Designing a minibinder for a bacterial LuxR-type helix-turn-helix protein

The surface in question belongs to a bacterial HTH luxR-type domain-containing protein. It runs from a helix and loop at the start of the chain across to several later helices, mixing nonpolar and aromatic side chains with charged ones. A 93-residue minibinder covers it with its second and third helices.

Target sequence: MSPEIARKVVELFRRNPPPVPLEEALTQQEIHLLRLIAEGCSYQVAGDQLKISINTVRNYIRNIYEKLQVHTKSAAVSKAMRAGLLRL

Starting binder: SAEEIERITRRFLAEHEAEFRREAERMVRELSPEEQDEAMYRLGQRGVREGLSDLERVARELGIPVTEADYLRAARMVKNHLIDLHDEVDEEQ

Computed backbone of the complex, before any changes:
């Protein structure tokens, strides 16, 4: 892989903390979706409840993971609970 | 064109689907949640590196120009696909 491509890969996976508290980084809709996921809703069920398509749910999930700097659902839920955004 | 770049990258993902799925299944079965997140970070990096190398090779063979924006878009596609795949596998468990 060329040096230029390698640099782009590094930039895509940089691990920087958000400049603001996590509750300010996530939108209300993103928090709502994450709560539904944490409660065990499938992406389809969560989309039905939020009146959005499954493609839109997937986009929200990707944005949430990027904002939280995680790569899995359980890491996203765990980080949100530790930050006080979710209660079980 | 953007459509051609997307098609090449989707073909790469389809060709490696079984391998990526087995890796995700192994992670869910064998690793703690914290270990899975680190493993997915590493799989994402590897998958993107391989996917961009494949894109560069195929595009060169076909005479298709690839811009910096095209590489970033393809990298994002690969990363997003692997995230979706792991979440799908995890939900199935």
């Amino acid at each position: 892989m060329s040096p230029e491509i390698a640099r782009k890969v590094v930039e895509l996976f940089r691990r920087n903390p958000p400049p603001v508290p996590l509750e300010e980084a996530l939108t209300q809709q993103e928090i709502h979706l994450l709560r539904l996921i944490a409660e065990g809703c499938s992406y389809q069920v969560a989309g039905d409840q939020l009146k959005i398509s499954i493609n839109t749910v997937r986009n929200y999930i990707r944005n949430i993971y990027e904002k939280l700097q995680v790569h899995t659902k359980s890491a996203a839920v765990s980080k949100a609970m530790r930050a006080g955004l979710l209660r079980l | 064109s953007a459509e051609e770049i997307e098609r090449i990258t989707r073909r790469f993902l389809a060709e490696h689907e079984a391998e990526f799925r087995r890796e995700a299944e192994r992670m869910v079965r064998e690793l703690s949640p914290e270990e899975q997140d680190e493993a997915m970070y590493r799989l994402g990096q590897r998958g993107v590196r391989e996917g961009l190398s494949d894109l560069e090779r195929v595009a060169r063979e076909l005479g298709i120009p690839v811009t910096e924006a095209d590489y970033l878009r393809a990298a994002r596609m690969v990363k997003n696909h692997l995230i979706d795949l792991h979440d799908e596998v995890d939900e199935e468990q």

Every structure here, and every gain, loss or tie, is computed rather than measured. Each variant is made from the best design so far, the template, and compared with it. Mutations are always in the binder, and the residues they contact are the target's.

We begin with Q45M/E68M/L72K. Q45 rests on the target's F13, while E68 and L72 both touch K8, E68 through a salt bridge. Keep or toss, on predicted binding?

Result: either; predicted binding is about the same, and the template stays. M45 still meets F13, M68 lies against E4 and K8, and K72 puts a positive charge beside K8. The added packing may offset the poorer charge pairing.

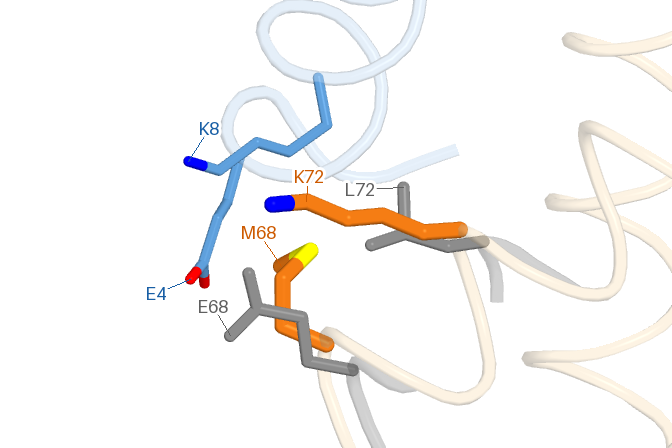
E68M and L72K near the target's E4 and K8, with old side chains gray, new ones orange and target residues blue. In every panel, a dashed line is a polar contact in that particular model; the text follows the consensus of the predictions, so the two can differ.

In the template, D37 hydrogen-bonds to T72 and the backbone of the target's H71–T72 loop, and Y41 lies against F13, R15 and H71. How should D37E/Y41F rank against it?

Result: above it in predicted binding, so this becomes the template. E37 keeps those bonds, adds one to H71 and reaches V70. F41 keeps the tyrosine's partners. Glutamate's extra reach may suit the loop, and the ring seems not to need its hydroxyl, but the credit cannot be divided.

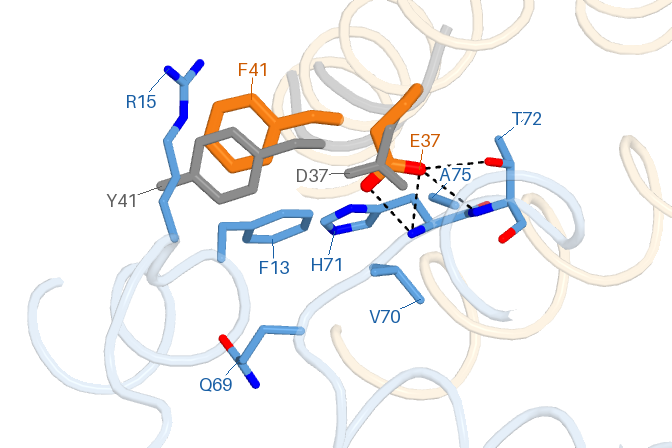
D37E and Y41F with the target's F13, R15, V70, H71 and T72.

L72 now touches K8 and V9, I83 sits on Y65, and D87 hydrogen-bonds to Y43 and Y65. Is L72K/I83H/D87E deleterious to predicted binding?

Result: yes, strongly. K72 finds no lasting partner, H83 stays on Y65, and E87 keeps both hydrogen bonds but no longer packs against Y43. Since K72 also appeared in a neutral variant, the changes near the tyrosines are plausible suspects.

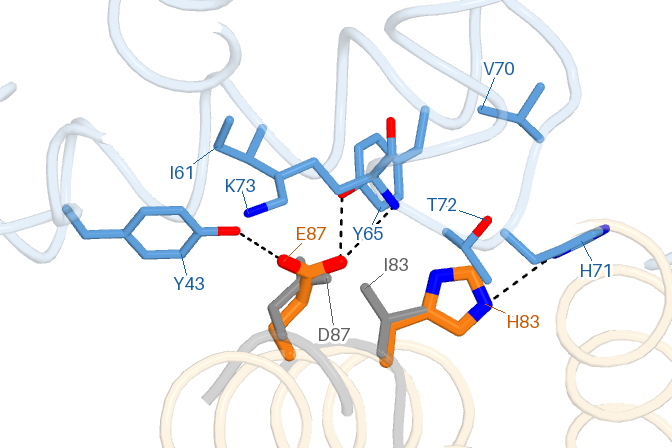
D87E and I83H beside the target's Y43, Y65 and H71.

Take R42K/E56Y/D90M. R42 lies near the like-charged R15, E56 hydrogen-bonds to the backbone of M1, and D90 pairs with K73. Would you keep it or drop it?

Result: drop it; predicted binding suffers. None of the new side chains holds a steady contact. Giving up two polar links probably costs more than easing one repulsion saves.

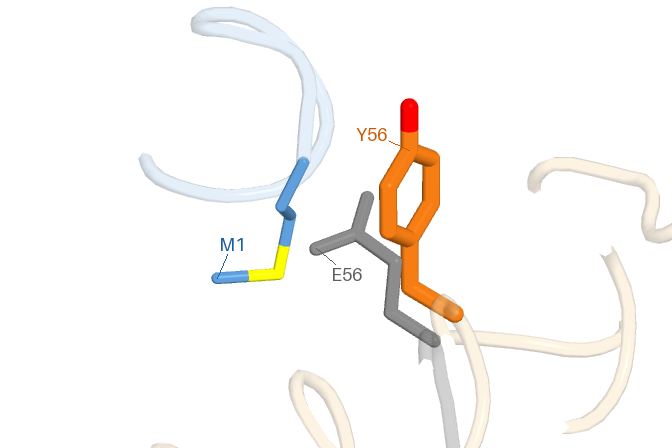
E56Y beside the target's M1.

R76 forms a salt bridge with E66, and D87 bonds to the target's Y43 and Y65. R76Q/D87N: keep or toss?

Result: either; predicted binding hardly moves, and the template is retained. Q76 only grazes L12 and E66, but the binder's K79 takes over the salt bridge. N87 preserves both tyrosine bonds, suggesting that they do not require a charge.

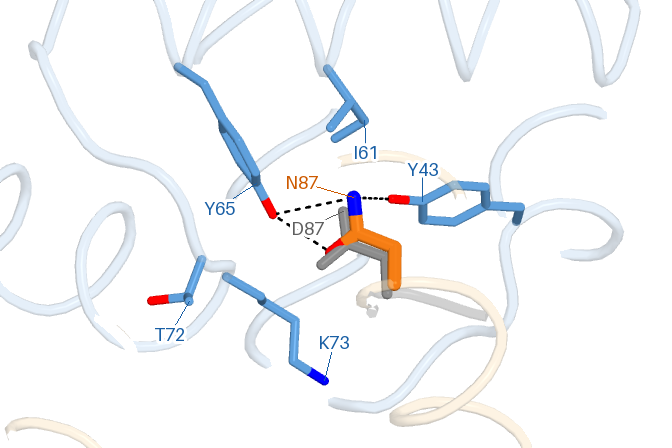
D87N with the target's Y43 and Y65.

R76Q/I83W again changes the partner of E66, along with the isoleucine resting on Y65. Where should it rank?

Result: far below the template in predicted binding. No reliable bound arrangement emerges, so contacts cannot explain the loss. Q76 was tolerated alongside N87, so the bulky tryptophan may fit poorly with these particular neighbours.

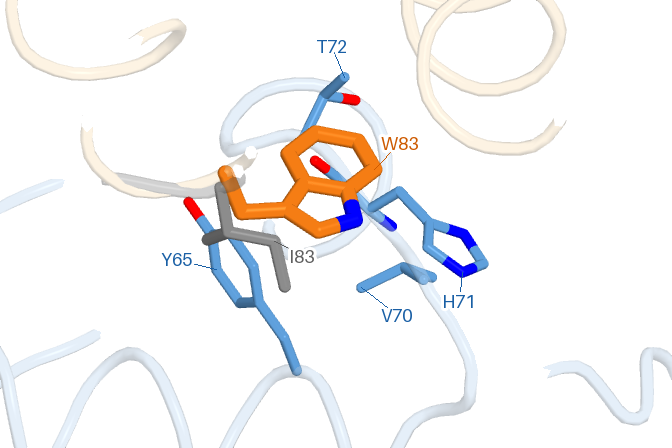
I83W overlaid on the template's pose, near the target's Y65, H71 and T72.

E38 pairs with R15, N80 touches R62, and E91 touches S42 and bonds to the backbone of Y43. Does E38D/N80I/E91K harm predicted binding?

Result: yes, it is deleterious. D38 keeps the salt bridge and I80 adds contact with Y65, but K91 gives up the backbone bond and lands near the target's K73. That charge reversal is a likely liability.

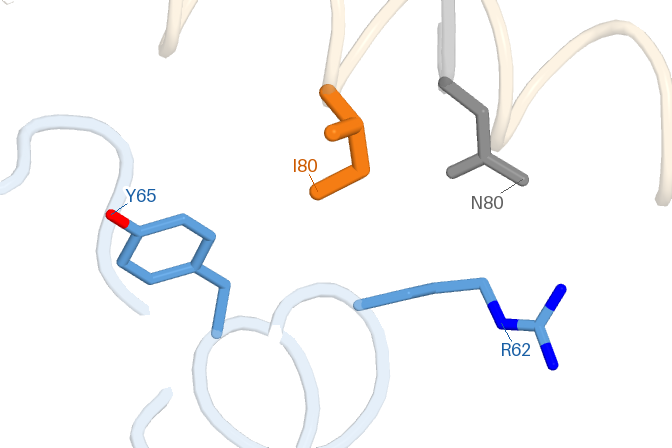
N80I against the target's R62 and Y65.

F41 lies against F13, R15 and H71, and Y71 covers M1 and I5. Would you keep F41D/Y71L or drop it?

Result: drop it; binding is predicted to weaken. D41 hydrogen-bonds to the target's H71 but leaves F13 and R15, and L71 reaches only I5. The binder's E38 also loses its salt bridge. Smaller side chains probably leave too much surface uncovered.

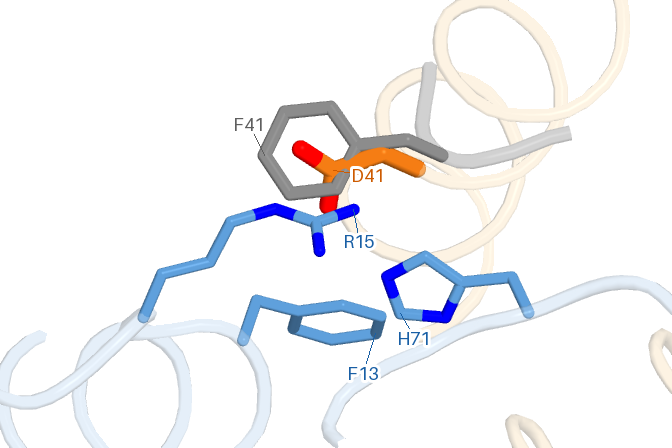
F41D with the target's F13, R15 and H71.

Q45 rests on F13, and A75 only brushes V9 and L12. Q45M/A75V: keep or toss?

Result: toss; predicted binding worsens. M45 stays on F13 and V75 packs against V9 and L12, yet the binder's L52 and L72 both lose V9. M45 was tolerated earlier, so the branched valine may be crowding out other contacts.

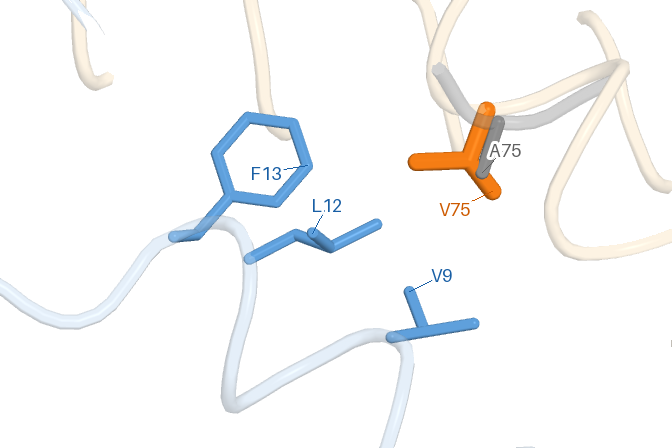
A75V facing the target's V9, L12 and F13.

Consider Q45D/E68A/R76E. Q45 touches F13, E68 touches I5 and pairs with K8, and R76 pairs with E66. How should it rank?

Result: well below the template, with a large predicted loss. D45, A68 and E76 merely skim F13, I5 and L12, respectively. Each salt bridge was expendable in an earlier variant, but losing both with nothing in return, while putting an acid beside F13, is probably too much.

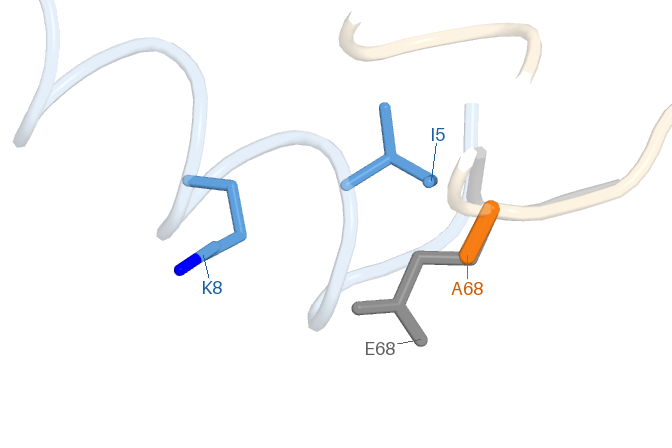
E68A near the target's I5 and K8.

Now L72D/I83W/D87N. L72 touches K8 and V9, I83 touches Y65, and D87 bonds to Y43 and Y65. Is this deleterious to predicted binding?

Result: no; it is advantageous, and becomes the template. D72 forms a salt bridge with K8. W83 spreads across R62, Y65, E66 and H71, hydrogen-bonding to the histidine, and N87 keeps both tyrosine bonds. Charge pairing and broader packing plausibly contribute. Because W83 fared badly with Q76 and D87, its value seems to depend on its surroundings.

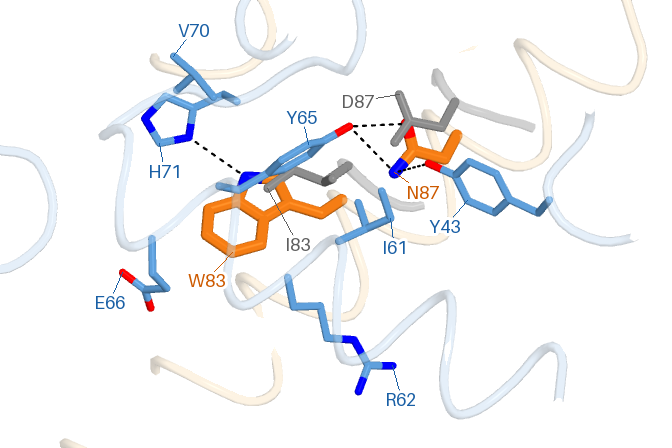
D87N and I83W among the target's Y43, R62, Y65, E66 and H71.

V48 touches F13, while E91 touches S42 and bonds to the backbone of Y43. Would you keep V48L/E91L or drop it?

Result: drop it; predicted binding falls sharply. L48 reaches V9, L12 and F13, and L91 meets the target's I37, S42 and Y43 without the hydrogen bond. Meanwhile, the binder's E37 loses its bonds to the H71–T72 backbone. The added packing apparently shifts the binder away from that anchor.

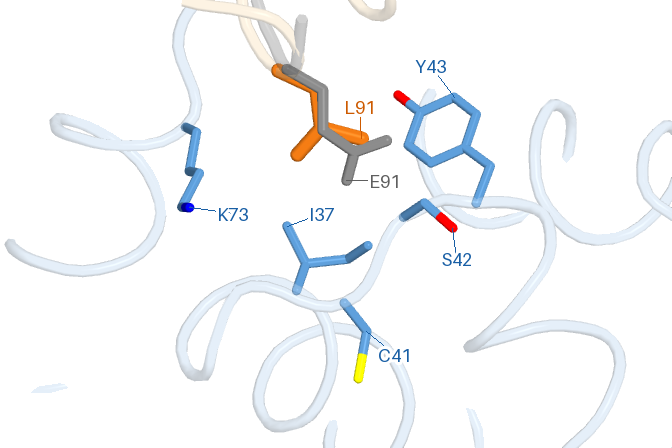
E91L near the target's I37, S42 and Y43, with the template overlaid on the variant's pose.

Q36 grazes T72, R49 touches M1, and N87 bonds to Y43 and Y65. Q36R/R49V/N87D: keep or toss?

Result: toss; predicted binding is far worse, with no trustworthy pose to inspect. Both variants combining W83 with D87 fare this way, hinting that the tryptophan prefers a neutral neighbour, though each carries other mutations.

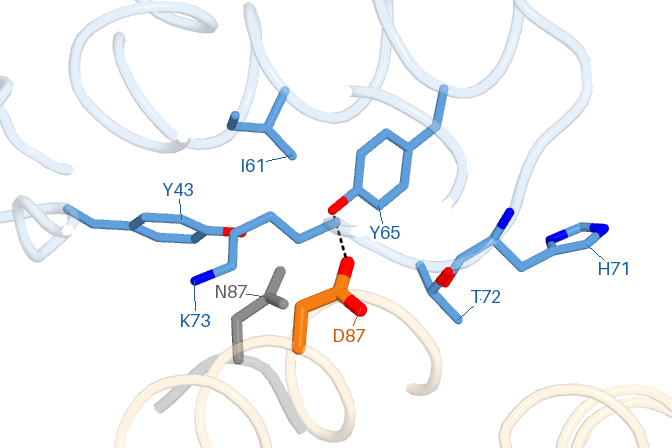
N87D near the target's Y43, Y65 and K73.

Q45 now contacts V9 and F13, and L52 contacts I5 and K8. Where should Q45I/L52M rank?

Result: far below the template in predicted binding. The binder's placement is uncertain, so the cause is too. Both replacements are nonpolar, which suggests that shape matters here as well as hydrophobicity.

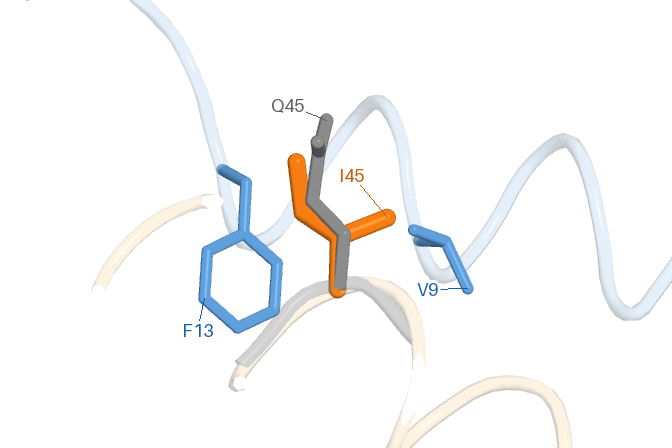
Q45I overlaid on the template's pose, beside the target's V9 and F13.

L52 sits on I5 and K8, Y71 just brushes K8, and D84 pairs with R62. Is L52R/Y71W/D84S deleterious to predicted binding?

Result: yes, severely, and no convincing complex is modelled. An arginine near K8 and the removal of R62's acidic partner are both plausible causes.

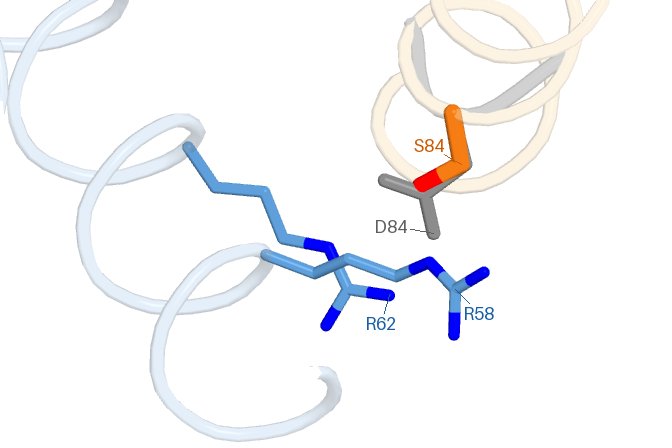
D84S overlaid on the template's pose, near the target's R58 and R62.

M40 rests on T72, and N80 on R62. Would you keep M40T/N80K or drop it?

Result: drop it; predicted binding suffers greatly. Without a dependable pose we can only infer that lysine may repel R62 and threonine may be too short to cover T72.

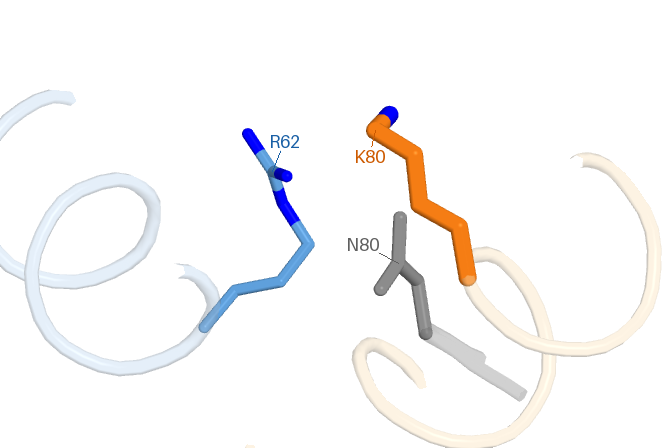
N80K beside the target's R62.

The best design overall therefore carries D37E/Y41F/L72D/I83W/D87N. It is predicted to bind far better than the start, with a confidently modelled interface.

Final binder: SAEEIERITRRFLAEHEAEFRREAERMVRELSPEEQEEAMFRLGQRGVREGLSDLERVARELGIPVTEADYDRAARMVKNHLWDLHNEVDEEQ

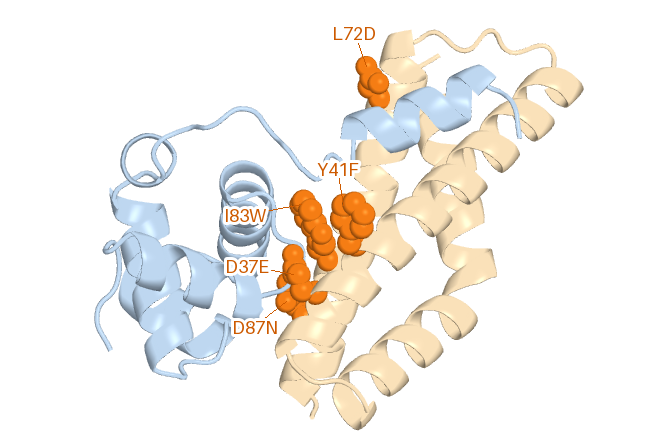
The final complex, with the target pale blue, the binder pale orange and side chains changed from the start as orange spheres.

What does this target want? Since mutations came in groups, the predictions favor combinations more firmly than single residues. On the binder's second helix, they favor glutamate at 37 to bond to the H71–T72 loop and an aromatic ring at 41 against F13, R15 and H71. M40, Q45, V48 and L52 are best left in place. On the third helix, they favor tryptophan at 83 across R62, Y65 and H71, together with asparagine at 87 bonding to Y43 and Y65.

Around these, the predictions favor complementary charges: binder acids at 38 for R15, 68 and 72 for K8, 84 for R62 and 90 for K73, with R76 and K79 facing E66. They also favor keeping E91 on the backbone of Y43. They argue against new positive charges near R62 or K73, stripping several polar links at once, and extra bulk at 48 or 75, where added contacts come with losses elsewhere.